Interviewer: The target is an excisionase family DNA binding protein from Microbacterium.

Target sequence: MTNTSTGKANADERRLLTPAEVAAKLGVTENALAIWRYYRRGPNFFKLGRAVRYDALEVEQFKEDNAQICRHDIRNLRRR

Starting nanobody, numbered sequentially: QVQLQESGGGLVQAGGSLRLSCAASGRTSSLYVMGWFRQAPGKEREFVATVLLRHGATVYADFVKGRFTLSRDNAKNMVYLQMNSLKPEDTAVYYCGAAGRGGDVERPENYDYWGQGTQVTVSS

The two are predicted to dock like this:
């Protein structure tokens, strides 16, 4: 759990998103995201025990990249 | 490539404290996670704690239960493990691990880089 009272500016901290939030942002189901994680596709994720979280900036980057190359192999996006 | 160096291990009486440090050097800007694992003789390497370097989120193994605190100094590429209320069961070699990607942070195979380890011995 991130702590907003650390004494440092929060502008430097990246946000973590839940699968529900990511699904909504990308216009997909959570099941689709789970399938993507299994096949090592889609946005980078972290499994923190049983919780799955995504980096908000990397989700936005994935969304922009996917809109530009929707007819191309998504596997290349994991390296960015 | 990234190099990790642990320090701060040693011998301590039960109930005592130690502070472990891990310094990362090399191409550290690519790192996503840094954390601690431990291995006692005859046992498998066990997850202790990790931090997501870009987000500050921390994850602890259940056995830690507030006794250990993981903190970071991103400017220096350091993580610290403050270990309090130490028990003989905490005796192990403690390894710092790091990875340049996401994944399951509690699994040792998720980590690309490892230090050489630092011995922690808790006497009763």
């Amino acid at each position: 759990m991130t702590n907003t009272s650390t004494g440092k500016a929060n502008a430097d901290e990246r946000r973590l998103l839940t699968p529900a939030e990511v699904a909504a942002k990308l216009g997909v189901t959570e099941n689709a995201l789970a399938i993507w994680r299994y096949y090592r596709r889609g946005p980078n994720f972290f499994k923190l025990g049983r919780a799955v979280r995504y980096d908000a900036l990397e989700v936005e980057q994935f969304k922009e990249d996917n809109a530009q190359i929707c007819r191309h192999d998504i596997r290349n996006l994991r390296r960015r | 490539q990234v190099q990790l160096q642990e320090s701060g291990g040693g011998l301590v009486q039960a109930g005592g404290s130690l502070r472990l440090s891990c310094a990362a050097s090399g191409r550290t800007s690519s790192l996503y996670v840094m954390g601690w694992f431990r291995q006692a003789p005859g046992k498998e390497r066990e997850f202790v704690a990790t931090v997501l370097l870009r987000h500050g989120a921390t994850v602890y193994a259940d056995f830690v239960k507030g006794r250990f605190t993981l903190s970071r100094d991103n400017a220096k590429n350091m993580v610290y493990l403050q270990m309090n209320s130490l028990k003989p069961e905490d005796t192990a070699v403690y390894y710092c691990g790091a990875a340049g990607r996401g994944g399951d942070v509690e699994r040792p195979e998720n980590y690309d880089y490892w230090g050489q380890g630092t011995q922690v011995t808790v006497s009763s």

Designer: All structures and binding changes here are computational predictions, not observations.

Interviewer: In the binder, lysine in place of Tyr32, isoleucine in place of Leu52 and asparagine in place of Asp104: keep or toss?

Designer: Toss; predicted binding is far worse. In CDR1, Tyr32 packs against the target's Phe46 and hydrogen-bonds to its Glu58. Lysine makes a salt bridge to Glu58 but gives up the packing. The other two positions keep their partners, while binder His55 loses contacts, including its hydrogen bond to target Asp55. The losses may outweigh the bridge, but no single mutation can be blamed.

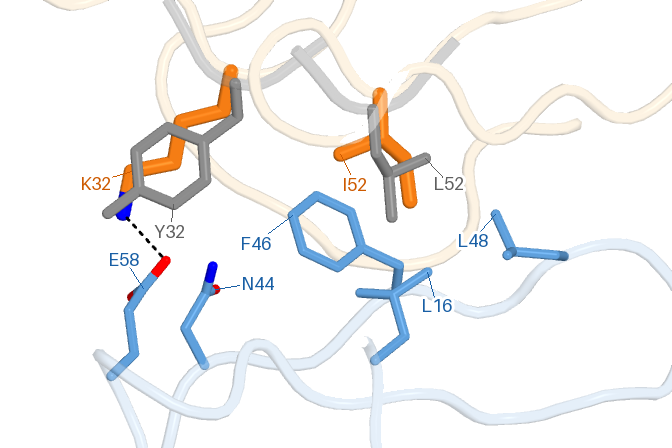
Isoleucine for Leu52 and lysine for Tyr32 near target Phe46 and Glu58, with old side chains gray, new ones orange and target residues blue. Dashes in these pictures mark polar contacts in a single prediction; the text counts only contacts that most of the models share.

Interviewer: Say whether arginine in place of Tyr32, histidine in place of Gly103 and phenylalanine in place of Glu106 raise binding.

Designer: They don't; predicted binding falls sharply, and no reliable complex emerges. In the parent sequence, Gly103 of CDR3 pairs backbone to backbone with target Phe45 and Lys47, and Glu106 hydrogen-bonds to the backbone of target Gly49. Bulky rings might disrupt this close fit.

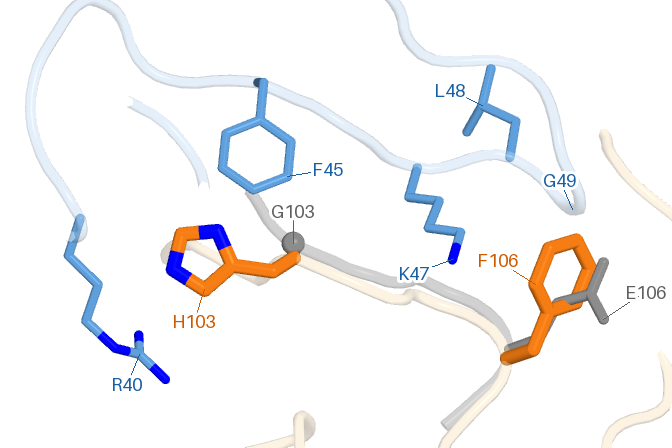
Histidine for Gly103 and phenylalanine for Glu106, laid onto the earlier pose near target Phe45, Lys47 and Gly49.

Interviewer: What happens with tyrosine in place of Gly102, glycine in place of Asp104 and isoleucine in place of Val105?

Designer: Binding likely goes far down, and the binder's placement becomes uncertain. Originally, Gly102's backbone bonds to target Asn44, Asp104 rests against target Lys47, and Val105 pairs with that lysine's backbone. Changing all three may unsettle CDR3's alignment along the target's strand.

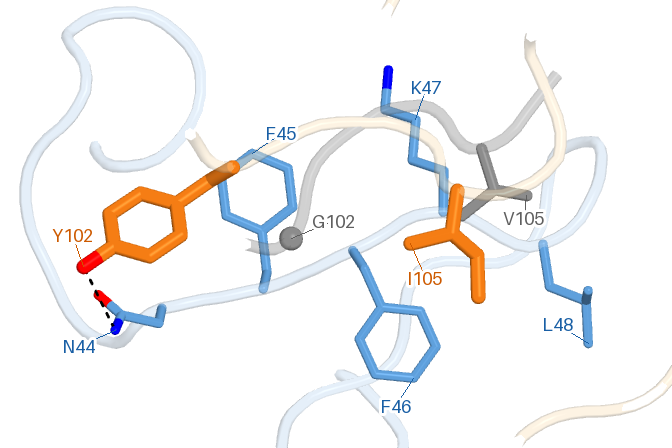
Tyrosine for Gly102 and isoleucine for Val105 beside target Asn44 through Leu48.

Interviewer: Do valine in place of Thr58, serine in place of Glu106 and valine in place of Tyr111 weaken the binder's hold?

Designer: Yes, the predicted hold is greatly reduced, with no dependable binding arrangement. Serine may be too short to reach target Gly49 as Glu106 does. Binder Thr58 and Tyr111 have no lasting target contacts, so the interface says little about their part.

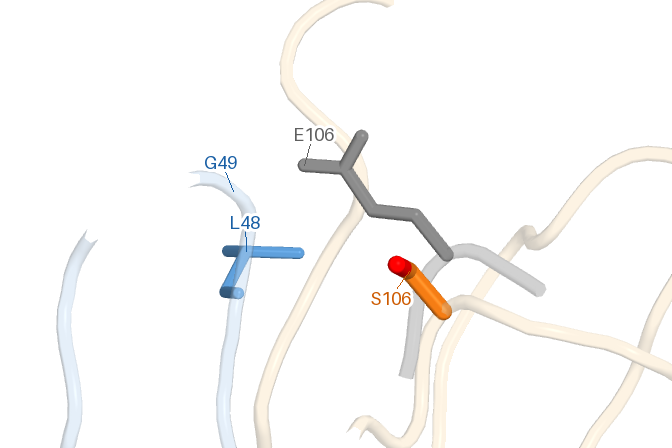
Serine for Glu106 near target Leu48 and Gly49.

Interviewer: Claim: with proline in place of Gly102, the variant and the parent sequence bind about equally. True or false?

Designer: False; the variant is predicted to bind worse. Proline packs against target Asn44, Phe45 and Phe46, but the hydrogen bond to Asn44 disappears, as does binder Arg54's salt bridge to target Glu58. Nonpolar contact seems a poor substitute for a hydrogen bond here.

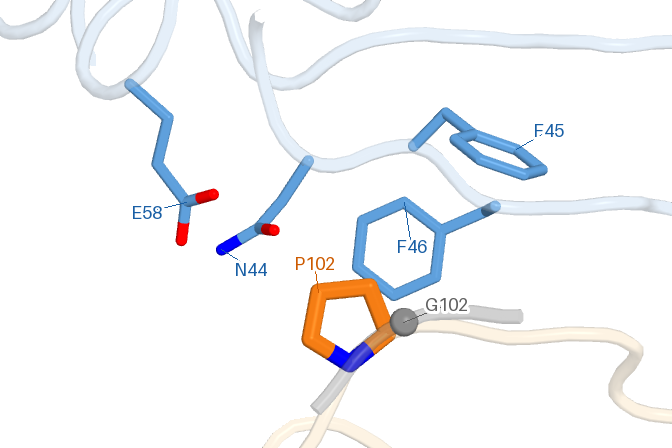
Proline for Gly102 with target Asn44, Phe45, Phe46 and Glu58.

Interviewer: Does alanine in place of Gly102 compromise binding?

Designer: Yes, severely, in the prediction. Its methyl group meets target Phe45 and Phe46, and again the bond to Asn44 is gone. That fits a need for a polar link, though the contacts don't explain why alanine fares worse than proline.

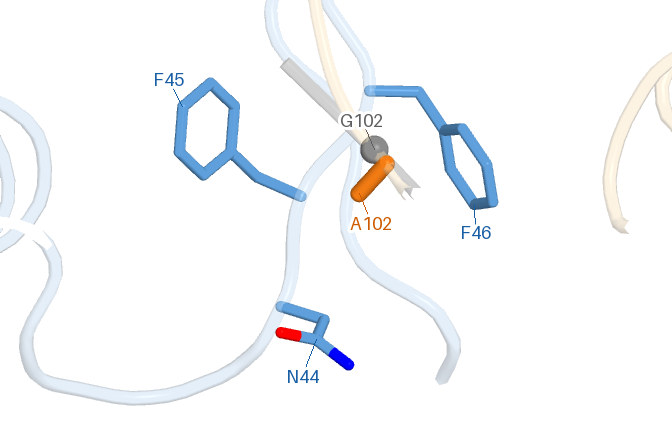
Alanine for Gly102 beside target Asn44, Phe45 and Phe46.

Interviewer: Arginine in place of Tyr32, leucine in place of Ala57 and isoleucine in place of Ala99: keep or toss?

Designer: Keep; predicted binding improves, making this the parent sequence. Arginine's long chain and flat end preserve packing on target Phe46 while forming a salt bridge with target Glu58. In CDR2, leucine settles against target Leu16, which alanine only grazes, and Arg54 switches its bridge from target Glu58 to Asp55. Ile99 makes no consistent contact. The added packing and charge pairing plausibly help, but the credit can't be divided.

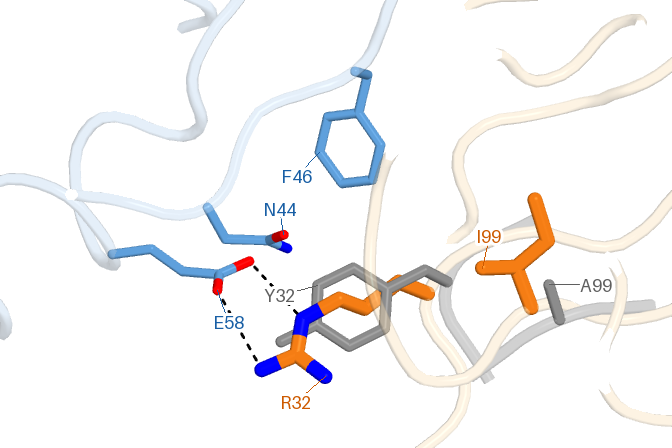
Arginine for Tyr32 and isoleucine for Ala99, with target Asn44, Phe46 and Glu58.

Interviewer: Say whether glutamine in place of Gly102 raises binding.

Designer: It doesn't; predicted binding is about flat, so glycine stays. Glutamine packs against target Arg40, Asn44 and Phe45, hydrogen-bonding to Asn44 and the Phe45 backbone. So a side chain can fit here, perhaps provided it maintains a polar link.

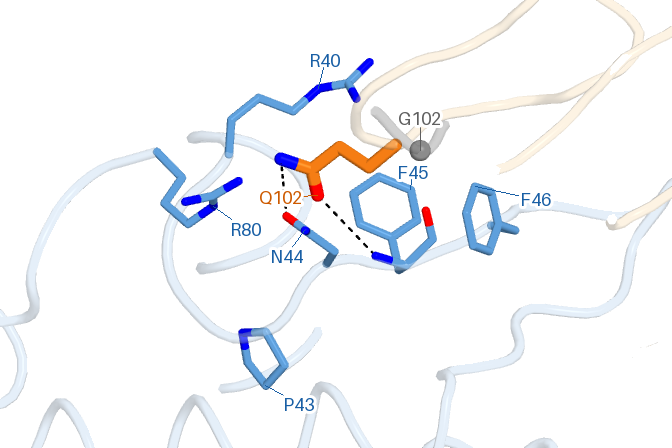
Glutamine for Gly102 among target Arg40, Asn44, Phe45 and Phe46.

Interviewer: What happens to binding with tryptophan in place of Val59?

Designer: It likely goes up, and the parent sequence gains Trp59. Valine at this CDR2 position touches only target Leu48, whereas the broad indole ring covers Gly49 too. Glycine has no side chain, so a ring can lie close to its backbone. That coverage apparently outweighs losing binder Glu106's hydrogen bond there.

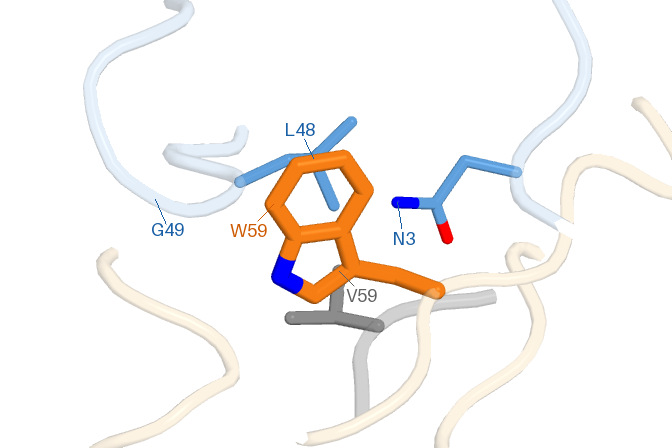
Tryptophan for Val59 near target Leu48 and Gly49.

Interviewer: Does arginine in place of His55 weaken the hold?

Designer: Yes, the predicted hold is reduced. Histidine nestles against target Arg14, Leu16 and Asp55, hydrogen-bonding to the aspartate. Arginine forms a salt bridge with that aspartate and reaches the backbone of target Glu13, but leaves Arg14 and Leu16. Binder Arg54 loses those same links to Asp55 and Glu13, so the newcomer seems mostly to displace its neighbor while sacrificing the ring's packing.

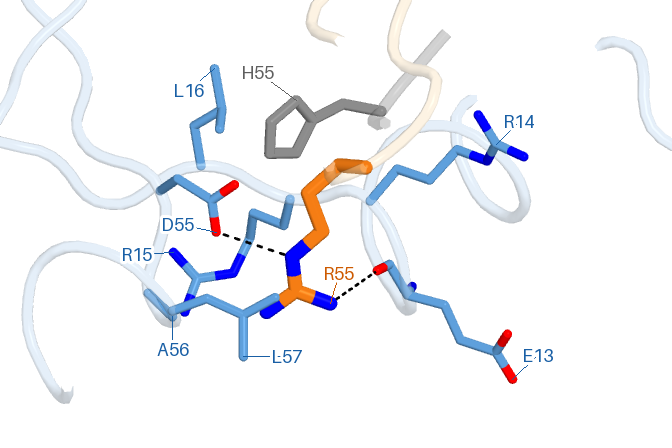
Arginine for His55 near target Glu13, Arg14, Leu16 and Asp55.

Interviewer: Claim: arginine in place of Leu52 leaves binding about the same. True or false?

Designer: False; predicted binding is far worse. Leucine sits against target Leu16 and Phe46, a hydrophobic patch probably unsuited to burying a charge. The binder docks differently, with arginine bridging to target Glu58 instead.

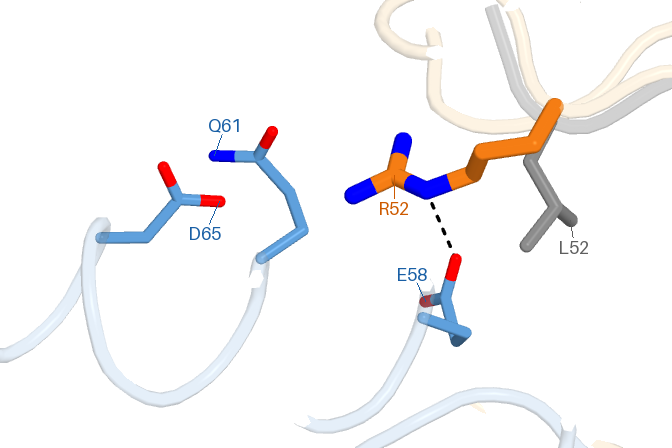
Arginine for Leu52 near target Glu58, Gln61 and Asp65, with the old binder laid onto the new pose.

Interviewer: Do phenylalanine in place of Leu57, valine in place of Gly103 and phenylalanine in place of Val105 compromise binding?

Designer: Yes, predicted binding drops steeply, and no convincing complex forms. Binder Leu57 normally contacts target Leu16, while Gly103 and Val105 supply the backbone pairing with the target. Extra bulk could obstruct that pairing, though the cause remains uncertain.

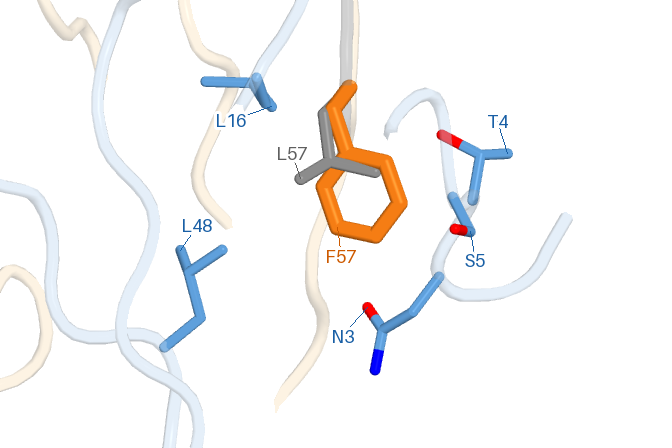
Phenylalanine for Leu57, laid onto the earlier pose near target Leu16 and Leu48.

Interviewer: Glutamate in place of Arg32, phenylalanine in place of Leu57 and isoleucine in place of Arg101: keep or toss?

Designer: Toss; predicted binding worsens. Glutamate still touches target Phe46 and gains a hydrogen bond to target Asn44, but it now faces target Glu58 with a like charge. Phenylalanine reaches target Leu48 as well as Leu16, position 101 remains peripheral, and binder Arg54 loses several contacts. Repulsion replacing a salt bridge is a plausible cause, though it isn't isolated.

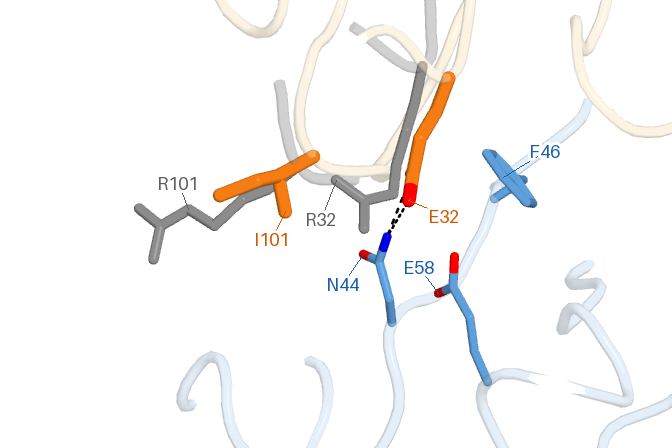
Glutamate for Arg32 and isoleucine for Arg101 near target Asn44, Phe46 and Glu58.

Interviewer: Say whether glutamine in place of Arg54, lysine in place of His55 and valine in place of Trp59 raise binding.

Designer: They don't; predicted binding is far lower, with no trustworthy placement. The variant removes both side chains that bond to target Asp55, plus the ring covering target Leu48 and Gly49. CDR2 may lose too many supports at once.

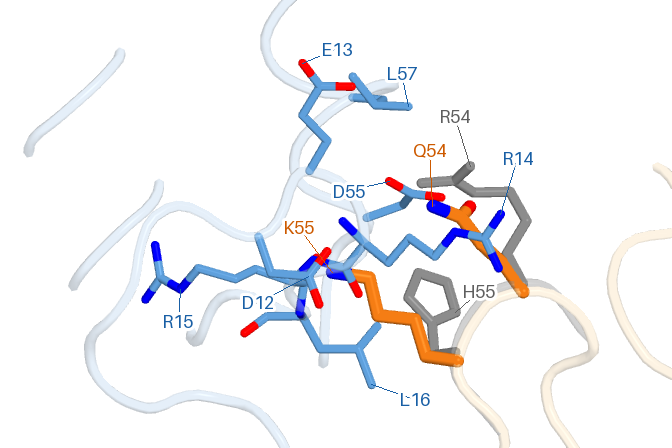
Glutamine for Arg54 and lysine for His55, laid onto the earlier pose near target Glu13, Leu16 and Asp55.

Interviewer: What happens with asparagine in place of Arg54, glutamine in place of Gly102 and aspartate in place of Asn110?

Designer: Binding likely goes up, and all three join the parent sequence. Asp110 gives a previously unengaged CDR3 position a salt bridge to target Arg40. Gln102 packs against that arginine too and bonds to the backbone of target Phe45. Asn54 gives up arginine's contacts, including the bridge to target Asp55. Glutamine alone makes little difference in an earlier parent, so the new bridge is an appealing explanation, but an unproven one.

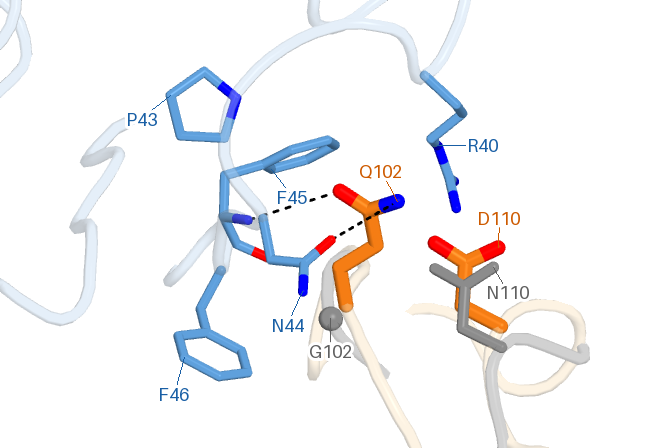
Glutamine for Gly102 and aspartate for Asn110 near target Arg40, Asn44 and Phe45.

Interviewer: Does asparagine in place of Asp104 weaken the hold?

Designer: No, the predicted hold is essentially unaffected, and aspartate stays. Both rest against target Lys47 without a salt bridge, suggesting the charge matters little. Binder Asn54 gains a backbone bond to target Arg14, to no evident benefit.

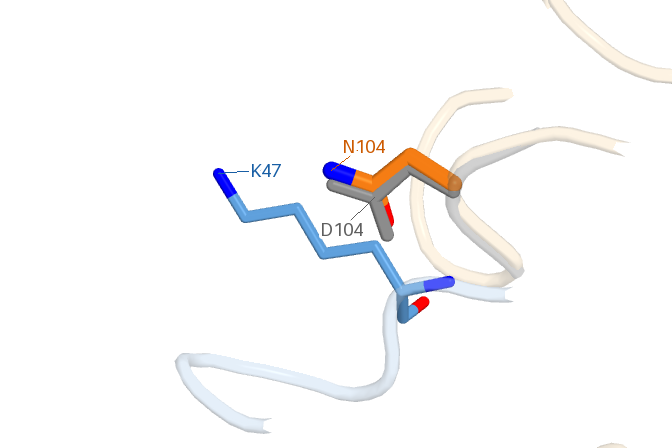
Asparagine for Asp104 beside target Lys47.

Interviewer: Claim: leucine in place of Gly56, tyrosine in place of Leu57 and serine in place of Gly103 leave binding about equal. True or false?

Designer: False; the variant is predicted to bind far worse. Leucine, unlike glycine, brushes target Thr4 and Ser5. Tyrosine keeps contact with target Leu16 and Leu48 and adds Thr4, and serine preserves the backbone pairing. However, binder Asp110 loses its bridge to target Arg40, and binder Arg101 leaves target Asn44. Replacing two flexible glycines may strain the loops, but the contacts don't fully explain the drop.

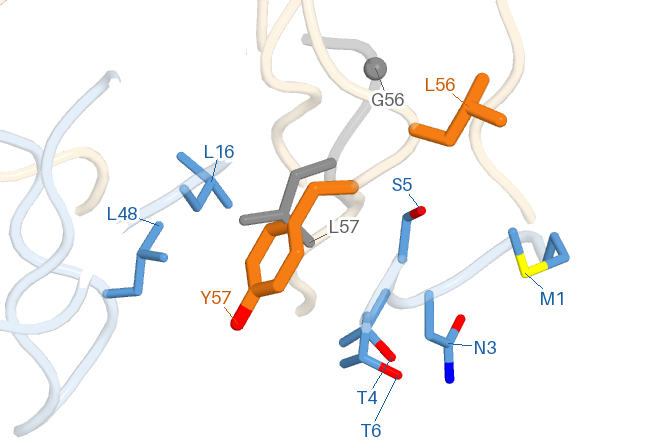
Tyrosine for Leu57 and leucine for Gly56 near target Thr4, Ser5, Leu16 and Leu48.

Interviewer: Which design is best overall?

Designer: The one carrying Arg32, Asn54, Leu57, Trp59, Ile99, Gln102 and Asp110. It is predicted to bind far better than the starting nanobody, with a confidently modelled interface.

Final sequence: QVQLQESGGGLVQAGGSLRLSCAASGRTSSLRVMGWFRQAPGKEREFVATVLLNHGLTWYADFVKGRFTLSRDNAKNMVYLQMNSLKPEDTAVYYCGAIGRQGDVERPEDYDYWGQGTQVTVSS

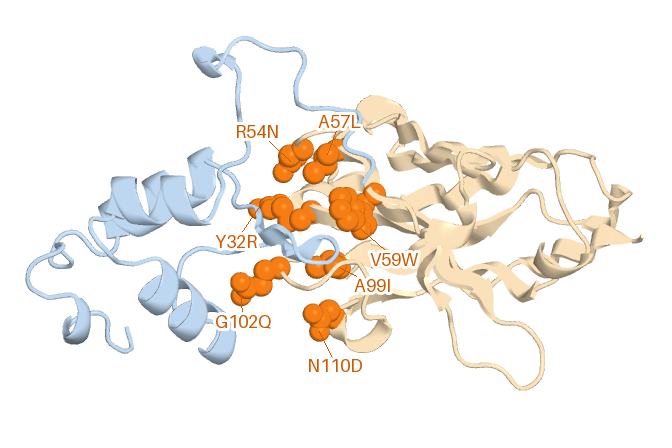
The whole final complex, with the target pale blue, the binder pale orange and side chains that differ from the start as orange spheres.

Interviewer: What does this target want from a binder?

Designer: The predictions favor a CDR3 whose Gly103 and Val105 pair with the backbone of target Phe45 and Lys47. Binder position 102 suits glycine or glutamine, each making a hydrogen bond nearby, while 104 accepts aspartate or asparagine.

They also favor covering the target's hydrophobic Leu16, Phe46 and Leu48 with binder Val33, Leu52, Leu57 and a broad ring at 59. Around that patch, binder His55 combines packing with a hydrogen bond to target Asp55. Binder Arg32 and Asp110 complement target Glu58 and Arg40, though each arrives alongside other mutations.

The predictions disfavor arginine at binder positions 52 and 55, and alanine or proline at 102. Less certainly, since these come only in combinations, avoid a negative charge at 32 and replacements for Gly103. A new salt bridge is no guarantee of better predicted binding when it costs existing packing.